# Shaping a nanobody against an SCP2 domain

The target is an SCP2 sterol-binding domain-containing protein from an Acidimicrobiia bacterium. Its site is made mostly of helices, with a few strand and loop residues, and mixes nonpolar side chains with polar ones.

Target sequence: MANVELGLQFQVTETGGDDVAYYLNIGGGAAEMAPGELDGADVTVTNDYETAVAVSKGDLNTQMAFMQGKLKVSGNMAKLMMHQAVINEFASAVSAMDTEF

Starting nanobody (VHH): QVQLVETGGGLVQAGGSLRLSCAASGRTFSNLVVAWFRQAPGTEREFVALIDPGGGTEYADSVKGRFVISRDNDKNMAYLQMNSLKSEDTAIYYCGAVPEERLPLLLFENPQIYWGQGTQVTVSS

This is the structural model for those sequences.
Amino acid sequence: MANVELGLQFQVTETGGDDVAYYLNIGGGAAEMAPGELDGADVTVTNDYETAVAVSKGDLNTQMAFMQGKLKVSGNMAKLMMHQAVINEFASAVSAMDTEF
Amino acid sequence: QVQLVETGGGLVQAGGSLRLSCAASGRTFSNLVVAWFRQAPGTEREFVALIDPGGGTEYADSVKGRFVISRDNDKNMAYLQMNSLKSEDTAIYYCGAVPEERLPLLLFENPQIYWGQGTQVTVSS
Repeated sequence: MANVELGLQFQVTETGGDDVAYYLNIGGGAAEMAPGELDGADVTVTNDYETAVAVSKGDLNTQMAFMQGKLKVSGNMAKLMMHQAVINEFASAVSAMDTEF
Repeated sequence: QVQLVETGGGLVQAGGSLRLSCAASGRTFSNLVVAWFRQAPGTEREFVALIDPGGGTEYADSVKGRFVISRDNDKNMAYLQMNSLKSEDTAIYYCGAVPEERLPLLLFENPQIYWGQGTQVTVSS
């Protein structure tokens, strides 16, 4: 992807081992997901493993996880509003990222 | 709960100027991030400009240097001053707003943006 519009970093903590990091790089009408750290990520989403499992089982949705403080979002929040159409296009991918557990 | 109403649209010649207004009803205006989007027929709605509660602004590359977003918290108003208008600026312009503390919710499938009804801007050559 040559033109990056929005970089989303995900951090899963308290795994019983090393933290898990992966990112979603959205731009040019496409998205790239890869393990590791994204240099210059715009927004970081952090949650622990227990929360990731609850979301993947359907016991807790990501919106509720955020409202309960179990999922934290930090970084350049203006980018979220600037790229709202792109986020909506990939919303199920973003919302489902913790369900891979 | 916030309701938004856009005004100020109309017909203007290329090279001309127009000022759009976004009137908000609600006691939380000063905590709102306010943005303008536009949509031309047959296209997706695109971002134009944004202003946060502290006065910080962001602009789409296509309008930088020509458009200026501002806000007046005492009047519950946001404004978009559009200068050096071009035919490609023709669109329905929408103001949208989100309380700053709710911005992270935009990452989820059901974003909570308050939208106005839109105002038409037509730029003739």

All structures here are models, and the binding outcomes drawn from them are predictions, not measurements. Numbering runs sequentially along each chain and follows no antibody scheme. Residues belong to the nanobody unless marked as the target's.

## Trial 1

What does V33I/E58R/L107G do to the starting design? V33 in CDR1 touches target M81, E58 in CDR2 meets target M82, and L107 in CDR3 lies against target L8, V73, L80 and V94.

Prediction: Computed binding goes down sharply, and the model cannot place the nanobody reliably. Removing leucine from a hydrophobic cluster is a likely cause, though the other mutations may contribute.

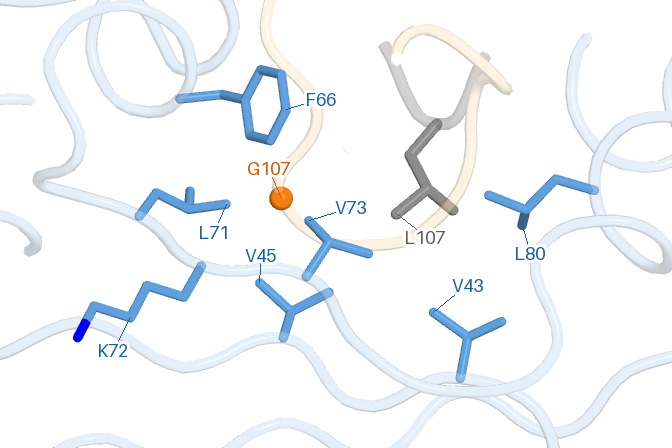
L107G overlaid on the earlier pose near target V73 and L80, with the old side chain gray, the new one orange and target residues blue. Each close-up shows one of several predicted models, with close polar atoms joined by dashes; some don't hold up in repeat predictions, and the text doesn't count them.

## Trial 2

How does E58S/P104I fare? E58 touches target M82, while P104 in CDR3 rests on target F66, V73 and M77.

Prediction: It scores far below the start, with no dependable pose. Branched isoleucine may crowd the space proline occupies, but its effect cannot be separated from that of E58S.

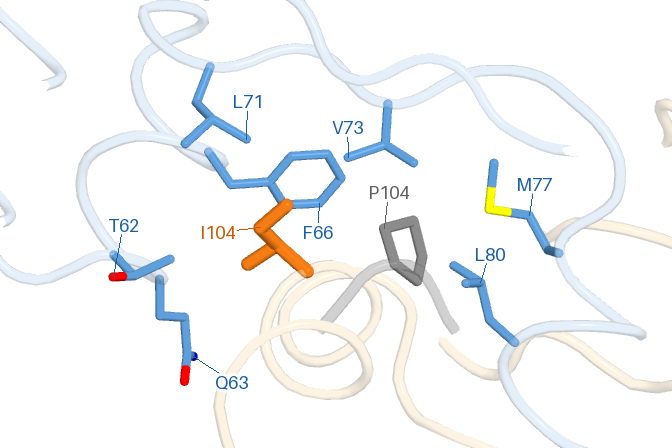
P104I with target F66, V73 and M77.

## Trial 3

What happens with E58W alone, replacing the glutamate beside target M82?

Prediction: The mutation is predicted to be harmless, but no improvement, and is not kept. Tryptophan retains target M82 and also reaches target N76 and A78, so a wider contact is not automatically a better one.

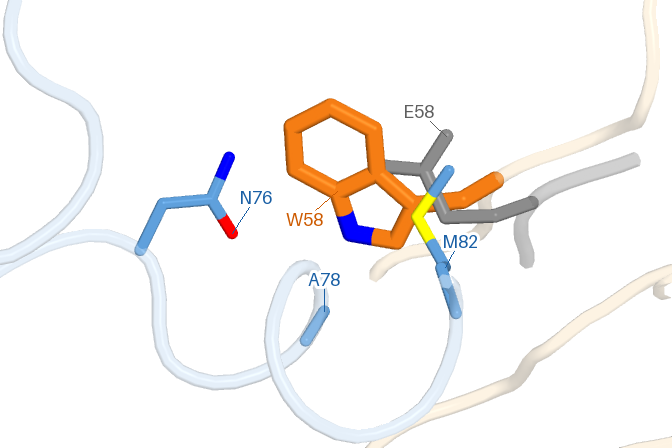
E58W with target N76, A78 and M82.

## Trial 4

What about G96Y/P104V/F108H, all in CDR3? G96 grazes target M81, P104 meets target F66, V73 and M77, and F108 lies on target T62, Q63 and F66.

Prediction: The combination is predicted to be severely damaging, leaving the pose uncertain. Added bulk at 96, branching at 104 or a more polar ring at 108 could each be responsible.

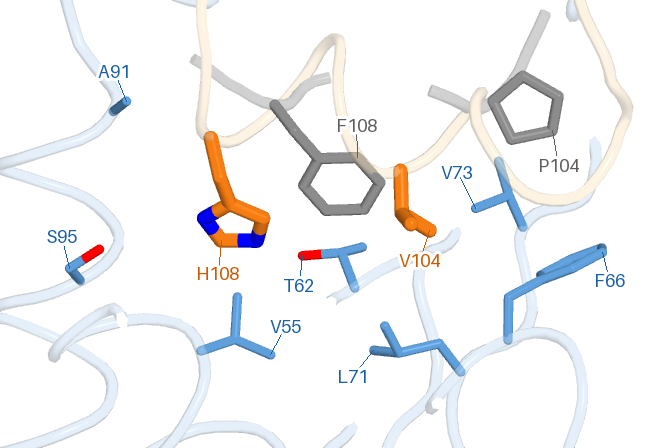
F108H and P104V with target T62, F66 and V73.

## Trial 5

How does V33W/L106M/E109S compare with the start? V33 touches target M81. In CDR3, L106 meets target L80 and M81, and E109 meets target A91 and S95.

Prediction: Computed binding goes up, making this the best design so far. W33 spans target M77, A78 and M81, M106 lies on target L80 and Q84, and S109 contacts target Q63.

Nearby, F108 trades target Q63 for target L71 and V73, P111 gains target N88, and P104 loses target M77. Broader nonpolar coverage by W33 and a resettled CDR3 may explain the gain, but no mutation earns the credit alone.

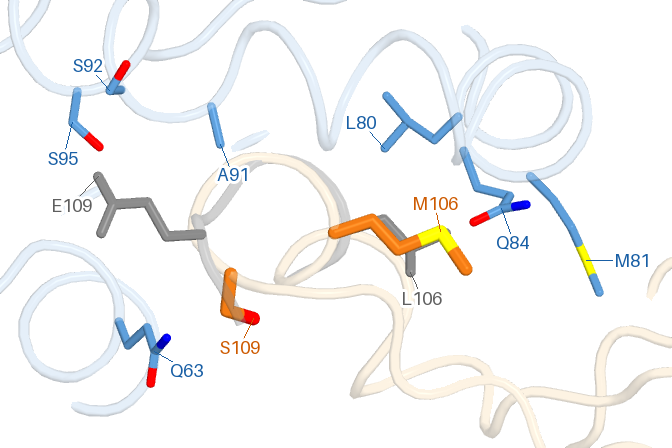
L106M and E109S with target Q63, L80 and Q84.

## Trial 6

What follows from L50I/M106L/F108Q on this new base? L50 in CDR2 touches target A78 and M82, M106 touches target L80 and Q84, and F108 touches target T62, L71 and V73.

Prediction: The variant is far inferior by the score and has no convincing pose. Polar glutamine seems a poor substitute for a ring against leucine and valine, though it is not tested alone.

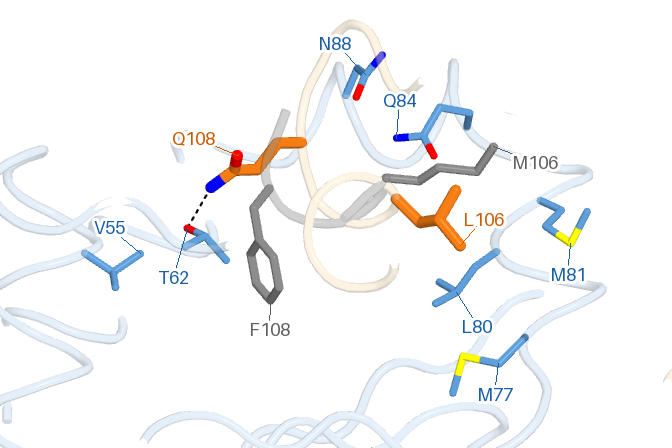
F108Q and M106L with target T62, L80 and Q84.

## Trial 7

What does W33V/P104I/M106L do? It restores two starting residues and replaces the proline. W33 covers target M77, A78 and M81, P104 meets target F66 and V73, and M106 meets target L80 and Q84.

Prediction: Computed binding falls steeply, and placement becomes unreliable. The start had V33 and L106 and still docked, so suspicion falls mainly on P104I, shared with trial 2.

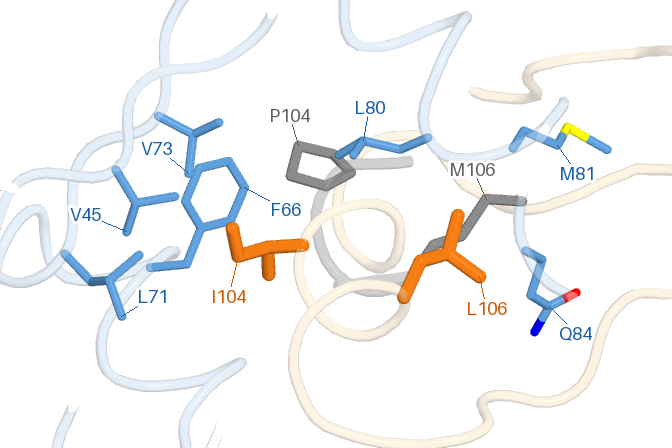
P104I and M106L with target F66, V73 and L80.

## Trial 8

How does G96V/L107S turn out? G96 only brushes target M81, whereas L107 sits against target L8, V73 and L80.

Prediction: It is predicted to be very harmful, and no trustworthy complex emerges. Small, polar serine probably leaves the hydrophobic cluster unfilled, while valine may add strain at 96.

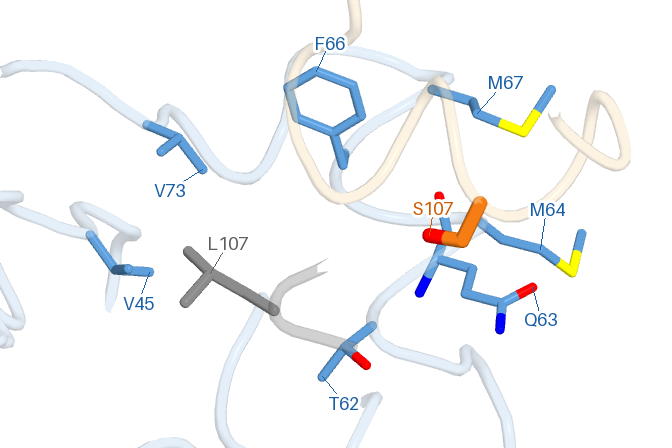
L107S overlaid on the earlier pose, with target V45, F66 and V73.

## Trial 9

What is the effect of L107F/N110L? L107 contacts target L8, V73 and L80, and N110 in CDR3 skims target N88.

Prediction: The pair scores far below the best design so far, without a settled pose. Phenylalanine is hydrophobic, but its rigid ring may not fit where leucine does. N110L could also play a part.

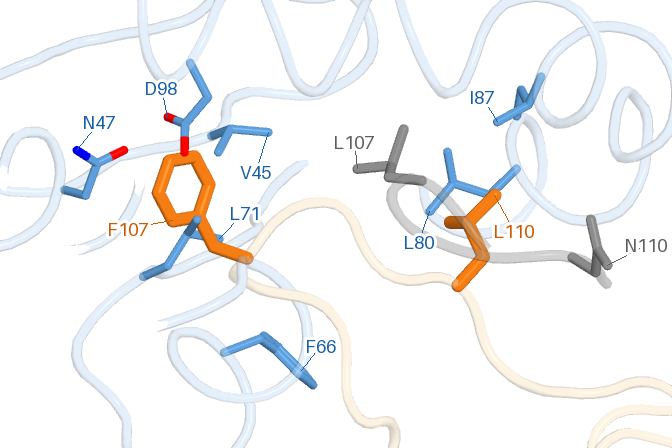
L107F and N110L overlaid on the earlier pose, with target F66, L80 and I87.

## Trial 10

What does one added hydroxyl do in F108Y? The phenylalanine lies against target T62, L71 and V73.

Prediction: Computed binding goes down. Tyrosine keeps target T62 and L71 but exchanges target V73 for target V45. L105 gains target T62, and P111 loses target N88. The hydroxyl may be awkward to accommodate in these largely nonpolar surroundings.

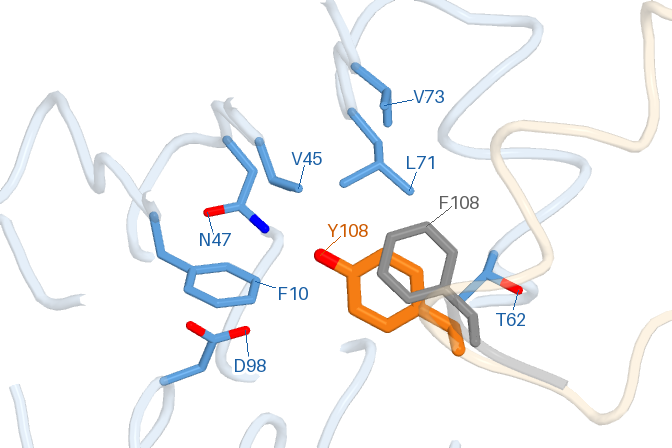
F108Y with target V45, T62, L71 and V73.

## Trial 11

How does G96R/L107M perform? G96 has a marginal contact with target M81, and L107 nestles against target L8, V73 and L80.

Prediction: The pair is predicted to be damaging. Methionine keeps leucine's partners and adds target V43 and I87, while arginine merely grazes target M81 and Q84. The contacts do not explain the decline, which could come from either mutation.

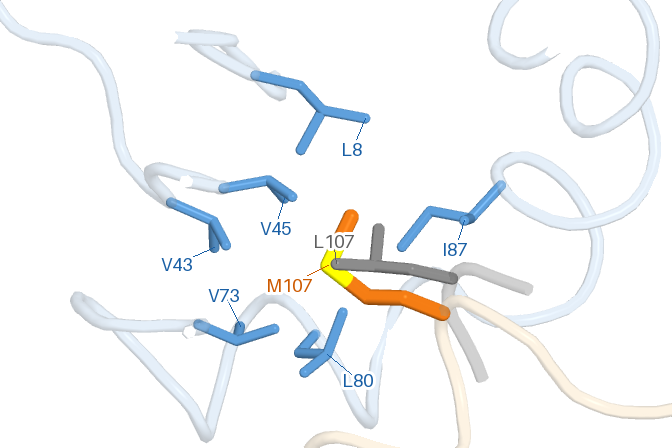
L107M with target L8, V43, V73, L80 and I87.

## Trial 12

What comes of A35Y/E101W/L107V? A35 in CDR1 touches target M81, E101 in CDR3 brushes target F66, and L107 meets target L8, V73 and L80.

Prediction: This variant is far inferior by the score, and its position on the target is unresolved. Valine may be too short for the cluster, or the two new aromatic side chains may cause crowding.

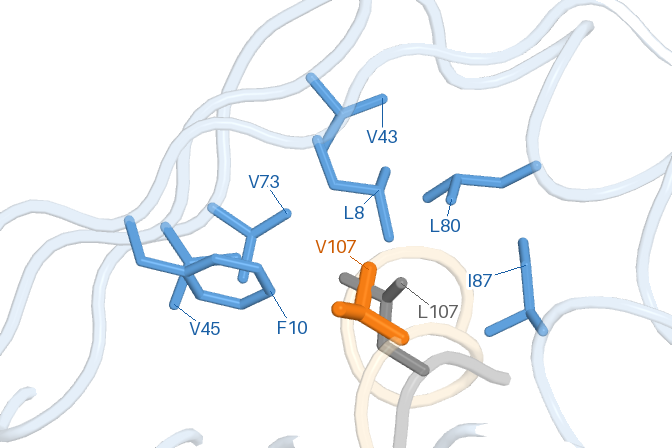
L107V with target L8, V73 and L80.

## Trial 13

What happens when F108H alone changes the ring against target T62, L71 and V73?

Prediction: Computed binding drops heavily, with no reliable pose. This mutation could therefore have been enough to sink trial 4. Together with F108Y, it suggests that the position needs a nonpolar ring, not just an aromatic one.

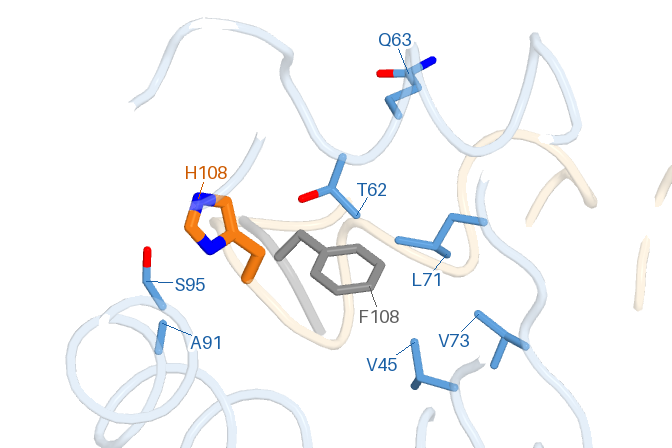
F108H with target T62, L71 and V73.

## Trial 14

How do the CDR3 neighbors respond to P104H/L105V? P104 rests on target F66 and V73, and L105 on target Q63 and F66.

Prediction: The change is predicted to be highly damaging, and docking is uncertain. Histidine may be too large at 104, and valine may lack leucine's reach. Either could disturb the packing around target F66.

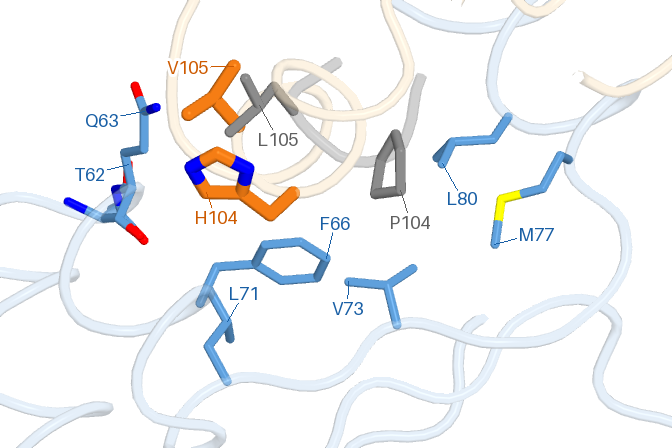
P104H and L105V with target Q63, F66 and V73.

## Trial 15

What does A35M/A97M bring? A35 contacts target M81, which A97 in CDR3 only just reaches.

Prediction: It scores below the best design so far. M35 still meets only target M81, M97 makes no lasting target contact, and P111 loses target N88. The extra bulk finds no new partners and may shift CDR3.

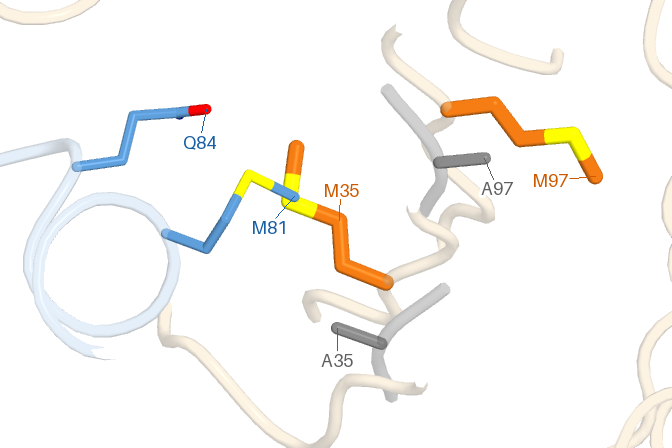
A35M and A97M with target M81 and Q84.

## Trial 16

What about E58D/N110L/P111N? E58 touches target M82. N110 skims target N88, and P111 in CDR3 rests against that same residue.

Prediction: The set is predicted to be tolerated, about level with the best design so far, and is not adopted. D58 keeps target M82, and L110 takes over target N88 as N111 loses steady contact. Tolerance of N110L here points toward L107F as the problem in trial 9.

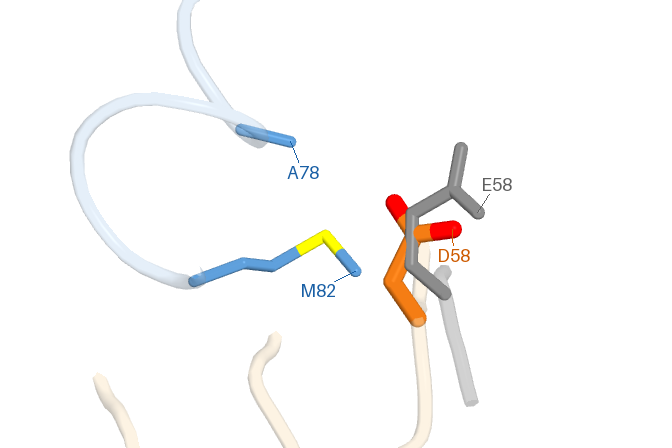
E58D with target A78 and M82.

## Trial 17

What does P111N do alone, replacing the proline against target N88?

Prediction: It is predicted to be helpful and becomes the best design so far. N111 has no steady target contact, so contacts do not explain the gain, though removing proline may relax the loop. In trial 16, E58D, N110L or both apparently offset this benefit.

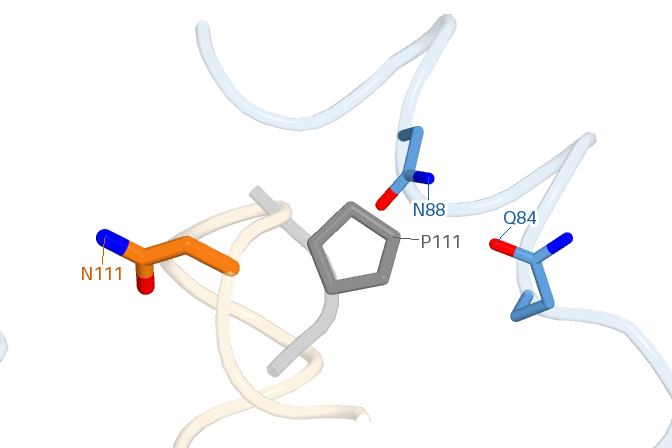
P111N with target Q84 and N88.

## Trial 18

How does P104A/N110P fare with N111 in place? P104 touches target F66 and V73, and N110 now lies against target N88.

Prediction: The pair is predicted to be advantageous and is kept. A104 retains both of proline's partners, while P110 contacts target A91 and S92. L107 gains target F90, F108 gains target V45, and the N111 backbone hydrogen-bonds to target N88, although A35 loses target M81.

A small residue at 104 and a stiffer backbone at 110 may seat CDR3 more snugly, but their contributions are not separated.

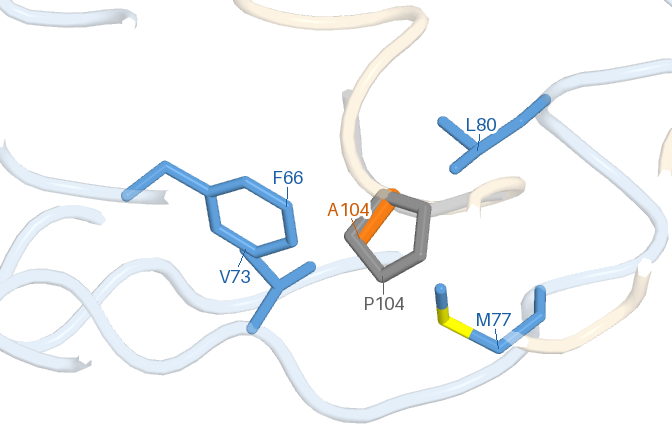
P104A with target F66 and V73.

## The resulting design

The overall best carries V33W/P104A/L106M/E109S/N110P/P111N. Its predicted binding is far better than that of the start, and its interface is modeled with confidence.

Final sequence: QVQLVETGGGLVQAGGSLRLSCAASGRTFSNLWVAWFRQAPGTEREFVALIDPGGGTEYADSVKGRFVISRDNDKNMAYLQMNSLKSEDTAIYYCGAVPEERLALMLFSPNQIYWGQGTQVTVSS

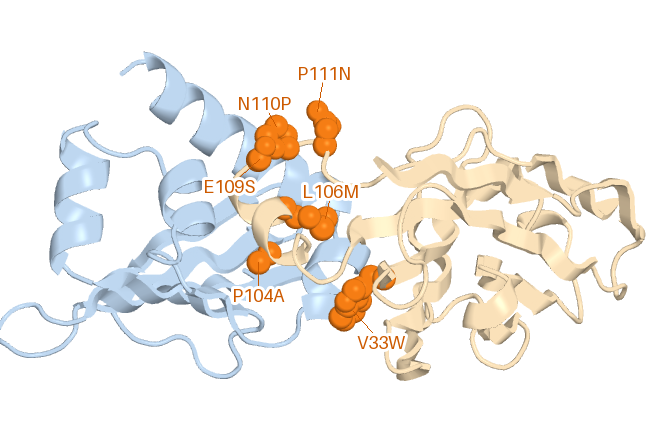
The whole final complex, with the target pale blue, the nanobody pale orange and side chains that differ from the start as orange spheres.

## What does this target want from a binder?

The predictions favor a largely hydrophobic CDR3 fitted closely to the site. The clearest preference is for phenylalanine at 108, against target V45, T62, F66, L71 and V73, where tyrosine and histidine each lower computed binding. Leucine appears to suit 107, among target L8, V73, L80 and F90. Every variant replacing it scores lower, though all carry other mutations. Position 104 seems to need a compact residue, alanine or proline, with L105 alongside it on target F66.

The best model also covers the methionine-rich surface around target M77, M81 and M82 with W33, L103, M106 and framework F47. Position 58 is more permissive, accepting tryptophan without predicted gain. Toward the end of CDR3, the predictions favor P110 in the company of A104, and asparagine over proline at 111. Hydrogen bonds from N111 to target N88 and from the F108 backbone to target S95 complete the fit.

The predictions argue against polar groups at 108 and, less directly, against larger side chains at 35, 96 and 104 or small or aromatic ones at 107. More contacts alone do not ensure better computed binding.